A binder for this site on a carboxymuconolactone decarboxylase family protein from Actinomycetes faced a problem of mixed chemistry. Leucine, valine and phenylalanine side chains lay among acidic residues on a largely helical surface, so nonpolar packing and charge had to be accommodated together. All structures were modelled, and every statement about binding is a prediction drawn from those models rather than a measurement.

Target sequence: MTLPTQSTIVELDPVFAEMAAASFRLAGEGPDLTPRERILLSLVADVCEQVLGMPYELHVRAALDQGIDADDLRELLRFISYDSGYPAALAALVRLAEIEREHGLPGPTGKGHEVNADGTGSPLPAAMRAQARP

Starting binder sequence: MSRRERRRLERELRRLARDKRRDIRRVRAEAPSPGDVRSQAIVAVLTYRLMRDAARAMRRAGVHDPGLIRATIGALLAEVFS

Folding the sequences together gives this model.
Amino acid sequence: MTLPTQSTIVELDPVFAEMAAASFRLAGEGPDLTPRERILLSLVADVCEQVLGMPYELHVRAALDQGIDADDLRELLRFISYDSGYPAALAALVRLAEIEREHGLPGPTGKGHEVNADGTGSPLPAAMRAQARP
Amino acid sequence: MSRRERRRLERELRRLARDKRRDIRRVRAEAPSPGDVRSQAIVAVLTYRLMRDAARAMRRAGVHDPGLIRATIGALLAEVFS
Repeated sequence: MTLPTQSTIVELDPVFAEMAAASFRLAGEGPDLTPRERILLSLVADVCEQVLGMPYELHVRAALDQGIDADDLRELLRFISYDSGYPAALAALVRLAEIEREHGLPGPTGKGHEVNADGTGSPLPAAMRAQARP
Repeated sequence: MSRRERRRLERELRRLARDKRRDIRRVRAEAPSPGDVRSQAIVAVLTYRLMRDAARAMRRAGVHDPGLIRATIGALLAEVFS
């Protein structure tokens, strides 16, 4: 499976897509990094290097596709602030909030804190699980 | 770069990799589950630190070629996650 950033970049420029693919192979070729860990690594790098435009947005969306919700991402940003610095982490938090609004994601109170319909753990919202949104 | 300087750099890079491998394996062993997002985030940060520290060590030793730095980091990551 190609990460969303790779497929989107191919549509913009195939040379940049090859550079992105080579970067992912370097980080993930043969090693036991899980798909979630690879996406989280990309996000850490984005924040520390302050690449908060399209690459960051695509990595946020890829994380959501892998079951990492916005509350998890806020916790990640708090955790990496010692590596990026507070201003960089804050900038990423602001950008995350913008992405959440643009894509209809739950706000800072989380992804639906109340109990799911079946009372079990917190699966993804039905909209993410069952349908494409207009 | 002299043979002595190269050997010193190689020892430093191997030490960084060994330390991070140990730390990453510990985080994974102590994780509540294989899918624990907090543990996965810690692994990601430790991996980033290795990449950053390795690049810095190489630059301090006079290695500035981005391709060589990237290839060396890839080899270190392969070792850590083998």

The starting binder, the initial incumbent, had three helices and met the target mainly through the second. Each candidate was made from the incumbent and compared with it. All substitutions refer to the binder.

With p.Ala41Arg + p.Val43Leu, predicted binding was far weaker. In helix 2, Ala41 had grazed target Leu40 and Leu76, and Val43 had rested against target Glu37. The candidate could not be placed reliably on the target. A bulky charge beside two leucines was a plausible cause, although the substitutions were not separated.

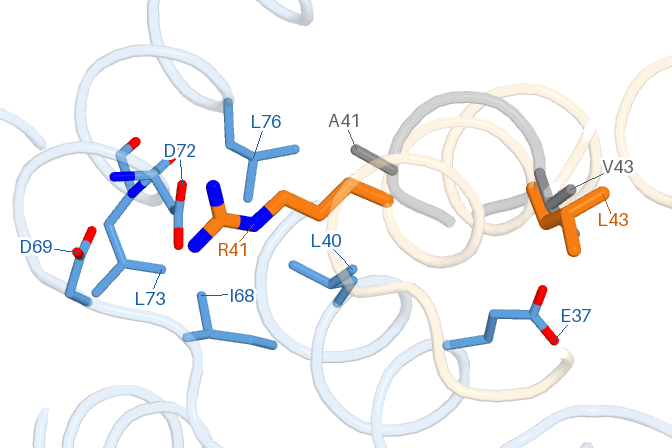
The p.Ala41Arg + p.Val43Leu candidate is overlaid on the earlier pose near target Glu37, Leu40 and Leu76, with old side chains gray, new ones orange and target residues blue. These views use one predicted model apiece and draw its polar contacts as dashes; the discussion ignores those that don't recur across predictions.

The pair p.Arg38Leu + p.Arg52Ser ranked lower. These helix 2 arginines had formed salt bridges with target Glu75 and Asp83, respectively. Leucine only brushed Glu75, and serine found no stable partner. Either lost charge pair could have contributed.

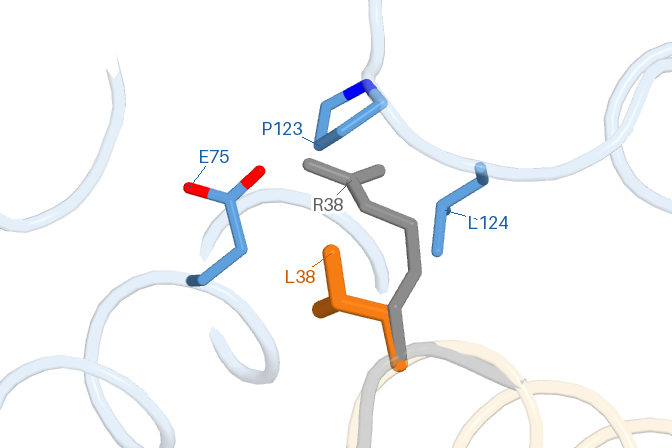
Substitution p.Arg38Leu is shown with target Glu75, Pro123 and Leu124.

On its own, p.Arg28Asn was predicted to destabilize the complex greatly. From helix 1, Arg28 had hydrogen-bonded to the backbone of target Asp32 and paired with target Glu37. The shorter, neutral asparagine did neither, and binder Gln40 and Val43 also left Glu37 as the pose shifted. The arginine thus appeared to anchor this edge of the interface.

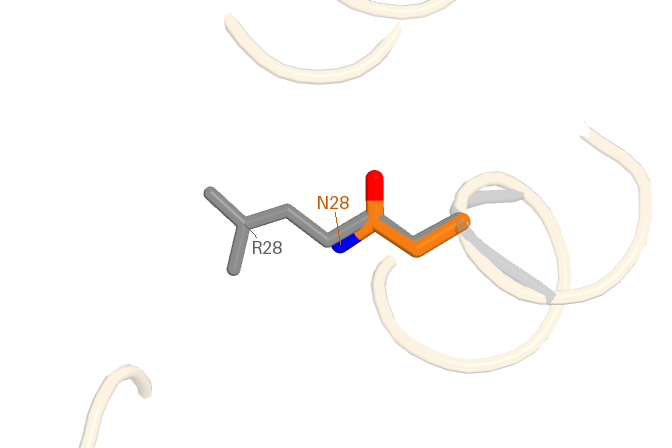
Substitution p.Arg28Asn is shown with no target residue close enough to draw.

Substitution p.Ala41Met was expected to enhance affinity greatly. Where alanine had scarcely reached the target's Leu40 and Leu76, methionine packed against both and against Asp72 and Glu75. Its flexible, nonpolar chain probably filled vacant space, outweighing the contact that binder Val37 lost with target Ile68. This candidate became the incumbent.

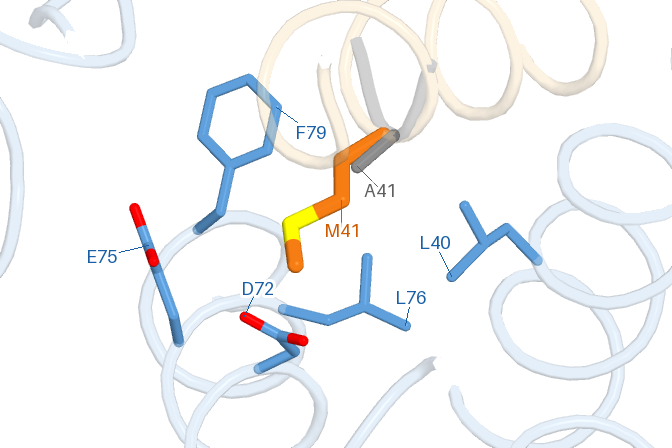
Substitution p.Ala41Met is shown among target Leu40, Asp72, Glu75 and Leu76.

Combining p.Gly35Trp + p.Val43Asn was computed to be highly unfavorable. Loop position 35 kept its backbone hydrogen bond to target Arg36, while Asn43 replaced packing on target Glu37 with a hydrogen bond. The contacts did not explain so large a penalty, though losing glycine may have strained the loop.

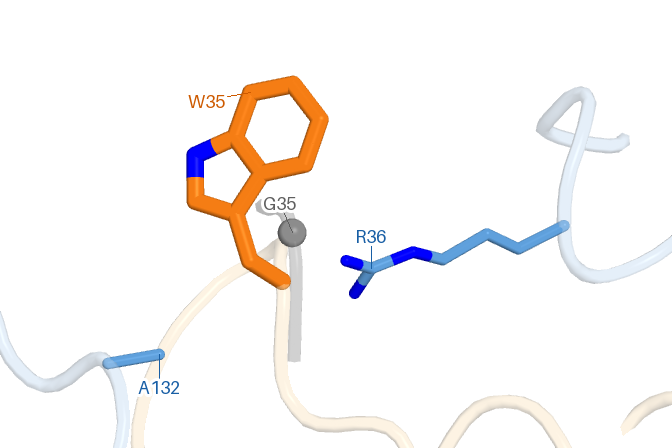
Substitution p.Gly35Trp is shown beside target Arg36 and Ala132.

The candidate p.Arg38Phe + p.Ala44Val ranked much lower. Phenylalanine gave up the salt bridge to target Glu75. In helix 2, Val44 added target Glu37 and Val44 to alanine's partners, Leu40 and Leu41, but binder Met41 lost target Leu40 and binder Val43 lost Glu37. Charge loss, crowding or both may have been responsible.

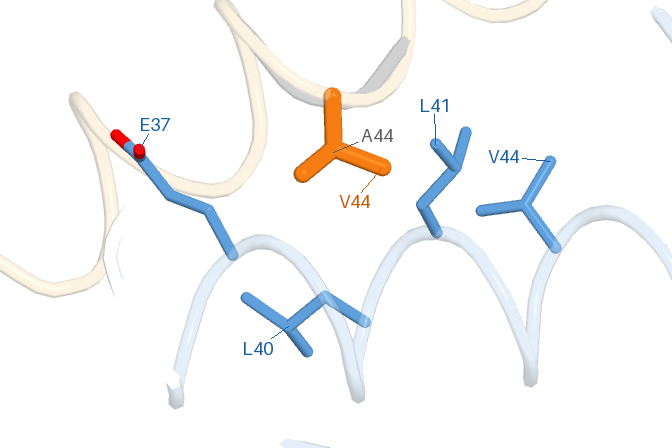
Substitution p.Ala44Val is shown against target Glu37, Leu40, Leu41 and Val44.

After p.Arg38Lys, predicted binding was essentially unchanged. Lysine lay against target Glu75 without the arginine's salt bridge, suggesting that a long, positive side chain nearby was sufficient. The incumbent kept Arg38.

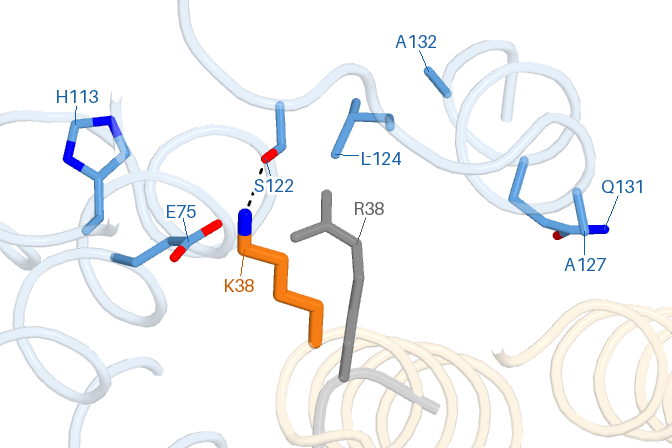
Substitution p.Arg38Lys is shown near target Glu75 and Leu124.

Together, p.Gln40Thr + p.Arg49Glu were expected to reduce affinity sharply. Within helix 2, threonine retained glutamine's packing on target Arg36 and Glu37 and added Leu40. Glu49 put a negative charge beside target Asp83, formerly the arginine's salt-bridge partner. Repulsion was the likelier explanation, although it was not isolated.

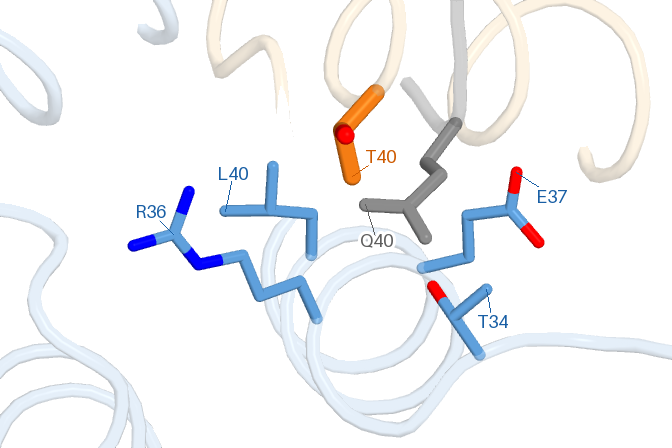
Substitution p.Gln40Thr is shown with target Arg36, Glu37 and Leu40.

The pair p.Ala31Ser + p.Val45Ile was computed to be neutral. Loop position 31 made no lasting target contact in either form. In helix 2, Ile45 kept valine's packing on target Phe79 and reached Ile80 and Met128. Binder Arg38 and Met41 gained contact with Phe79 while Ile42 lost it, so packing seemed rearranged more than improved. Neither substitution was retained.

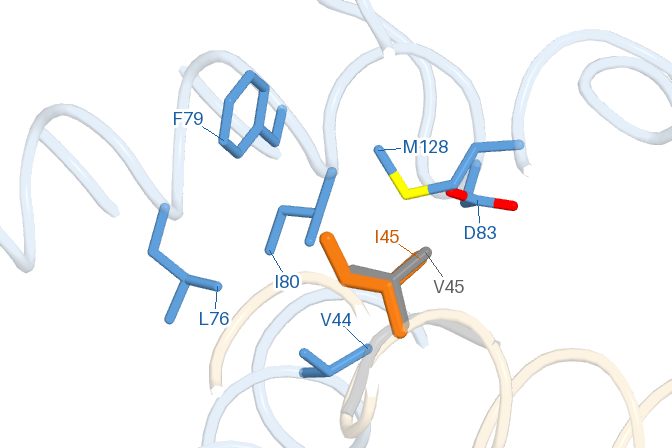
Substitution p.Val45Ile is shown near target Phe79, Ile80 and Met128.

In helix 3, p.Gly74Ala left the ranking about the same. Neither residue engaged the target steadily, so the added methyl group apparently had little to act on. It was not adopted.

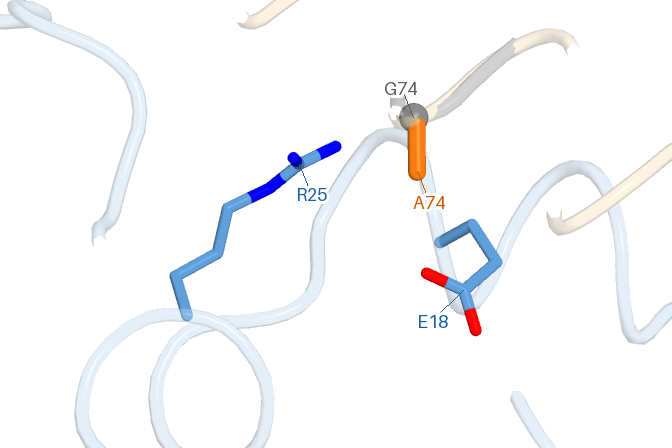
Substitution p.Gly74Ala is shown with target Glu18 and Arg25.

For p.Leu16Glu, affinity was expected to remain similar. This helix 1 position lacked a stable target partner before and after, which probably explained why a new charge was tolerated. The incumbent stood.

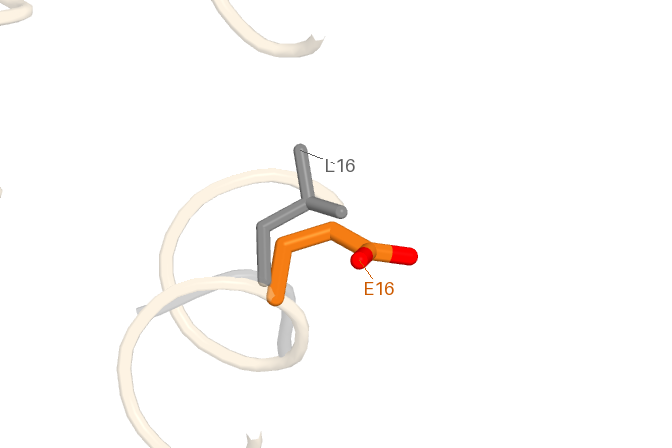
Substitution p.Leu16Glu is shown with no target residue within drawing range.

With p.Gln40Ala + p.Thr72Ile, predicted binding was stronger. Alanine preserved the packing on target Arg36 and Glu37. In helix 3, Thr72 had made no steady contact, whereas the nonpolar isoleucine settled against target Phe16. As the pose adjusted, binder Val37 gained target Arg36 and Ile68, and binder Leu77 reached target Pro31. Neither substitution could be credited alone, and both joined Met41 in the new incumbent.

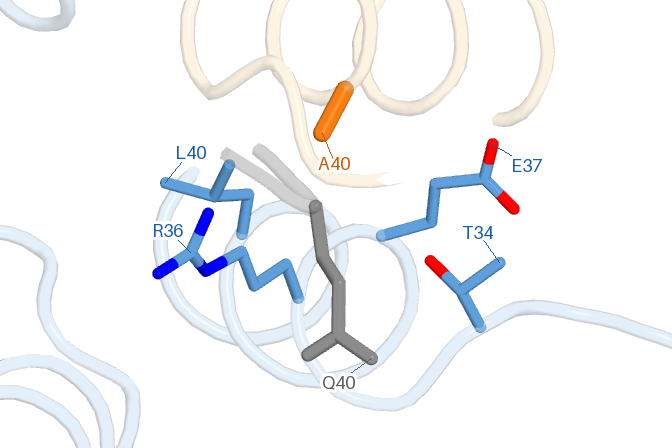
Substitution p.Gln40Ala is shown with target Arg36, Glu37 and Leu40.

The combination p.Arg38Ile + p.Asp65Phe was predicted to destabilize the complex. Isoleucine lost the salt bridge and hardly met target Glu75. Loop residue Asp65 had skimmed target Leu12, whereas phenylalanine packed on target Met19. That gain seemed insufficient, as binder Val37 and Ala40 also withdrew from target Arg36. Each uncharged replacement of Arg38 had accompanied a decline, though always alongside another substitution.

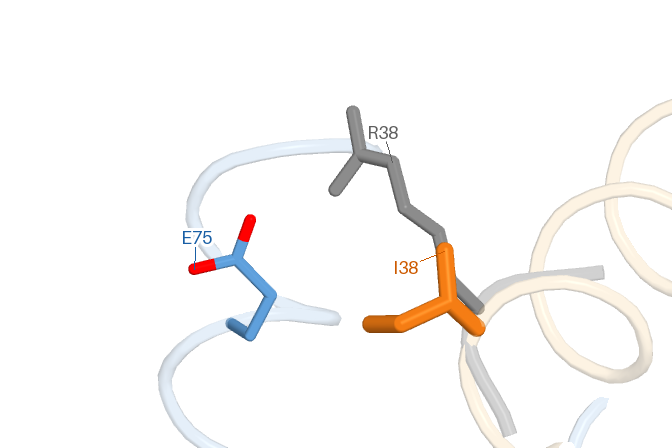
Substitution p.Arg38Ile is shown facing target Glu75.

Introduced alone, p.Ala44Val was computed to be strongly unfavorable. Valine again added target Glu37 and Val44 to Leu40 and Leu41, yet binder Ala40 lost target Arg36 and Glu37, and binder Leu77 lost target Pro31. The branched side chain probably acted as a wedge in a space suited to alanine. It might therefore have caused much of the earlier decline with p.Arg38Phe.

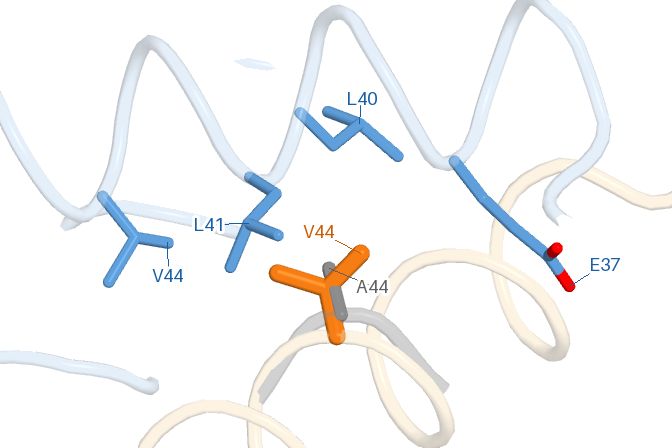
Substitution p.Ala44Val is shown among target Glu37, Leu40, Leu41 and Val44.

Substitutions p.Arg49Tyr + p.Phe81Met were expected to reduce affinity. Tyrosine still packed on target Asp83 but traded the salt bridge for a hydrogen bond to target Ser84. In helix 3, methionine kept phenylalanine's contacts with target Asp32 and Leu33 but missed Pro31. Losing the charge, the ring or both could have mattered.

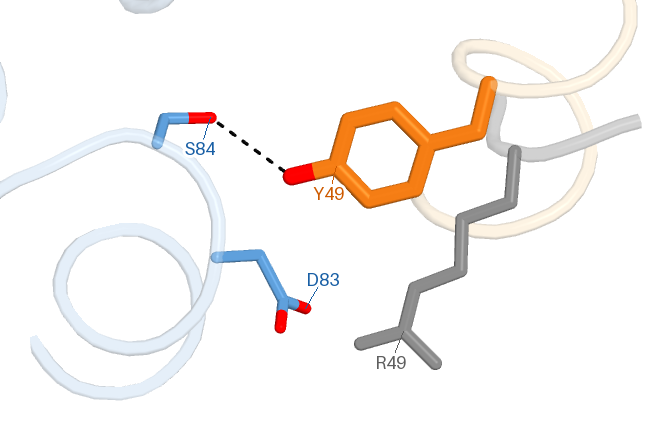
Substitution p.Arg49Tyr is shown beside target Asp83 and Ser84.

With p.Met41Asp, predicted binding became much weaker. Methionine had nestled among target Leu40, Asp72, Glu75 and Leu76, but the aspartate candidate yielded no trustworthy pose. A short carboxylate would presumably be costly to bury against leucines and be repelled by the neighboring acids.

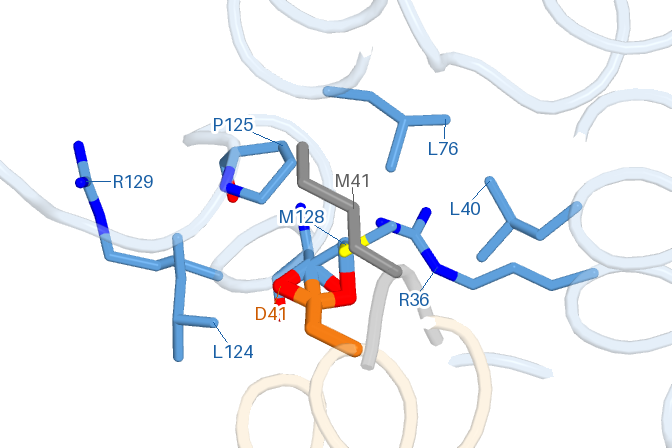
Substitution p.Met41Asp is shown near target Arg36, Leu40 and Leu76.

The conservative p.Val37Ile ranked about level with the incumbent. At the start of helix 2, both side chains packed on target Arg36, Ile68 and Asp72. The extra carbon found no new partner, and valine was kept.

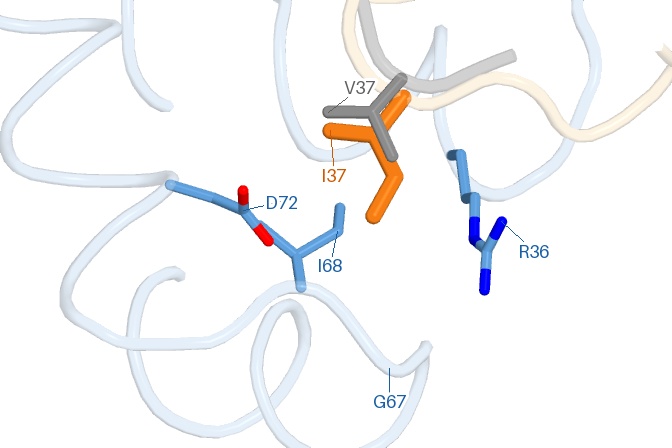
Substitution p.Val37Ile is shown with target Arg36, Ile68 and Asp72.

The charge reversal p.Arg14Glu was predicted to leave the complex about as stable. In helix 1, arginine had only fringed target Met19, and glutamate made no steady contact. The position appeared peripheral, and the substitution was not kept.

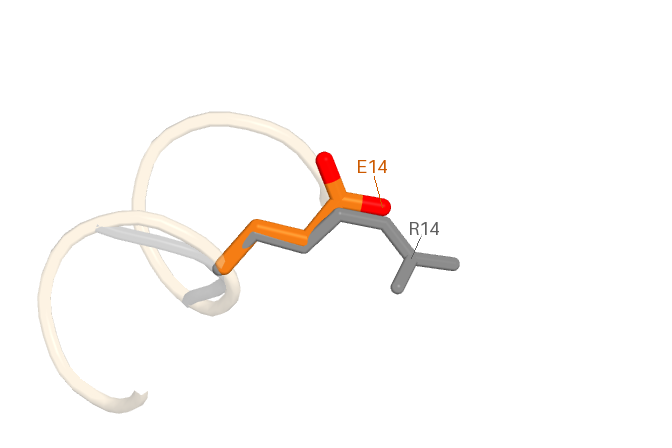
Substitution p.Arg14Glu is shown with no target residue near enough to include.

The candidate p.Met41Phe + p.Ala71Leu ranked lower. Phenylalanine retained the target's Leu40 and Leu76 but lost Asp72 and Glu75. In helix 3, alanine's faint contact with target Ile9 disappeared with leucine. A rigid ring may have fitted less well than methionine, although Leu71 could have shared the blame.

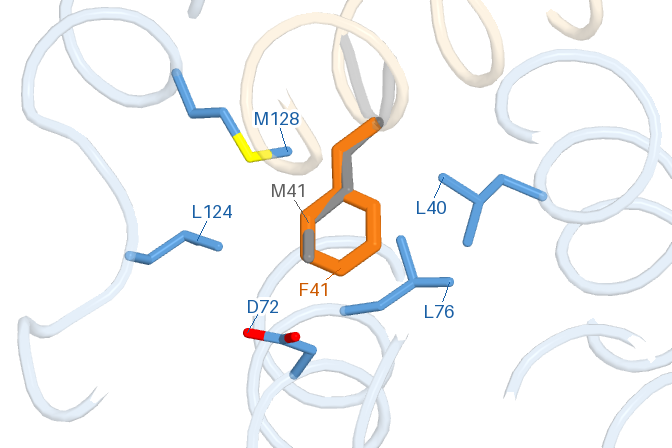
Substitution p.Met41Phe is shown near target Leu40, Asp72 and Leu76.

The best design overall carried p.Gln40Ala + p.Ala41Met + p.Thr72Ile. It ranked far higher than the starting binder, and its interface was predicted with confidence.

Final binder sequence: MSRRERRRLERELRRLARDKRRDIRRVRAEAPSPGDVRSAMIVAVLTYRLMRDAARAMRRAGVHDPGLIRAIIGALLAEVFS

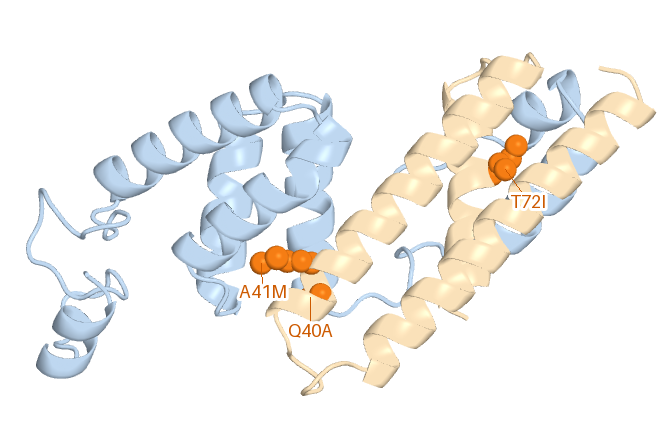
The final complex is shown with the target pale blue, the binder pale orange and side chains that differ from the start as orange spheres.

The predictions favored a closely fitted nonpolar face on helix 2, bordered by positive charges. The clearest preferences were at binder positions 41, 44 and 28: flexible methionine between target Leu40 and Leu76, small alanine against target Leu40 and Leu41, and arginine reaching target Asp32 and Glu37. Binder Ile42 and Val45 covered target Phe79, while Tyr48 packed on target Val44, Ala45 and Cys48 and hydrogen-bonded to Glu49.

Mostly on the evidence of paired substitutions, the models also favored arginine or lysine at binder position 38 facing target Glu75, arginines at 49 and 52 facing target Asp83, and Phe81 against the target's Pro31–Leu33 loop. Binder Ala40 together with Ile72, which reached target Phe16, improved predicted binding further. The predictions argued against charge at position 41, branching at 44, removal of the positive border and an acid opposite target Asp83. Additional contacts appeared to help only when the surrounding interface could accommodate them.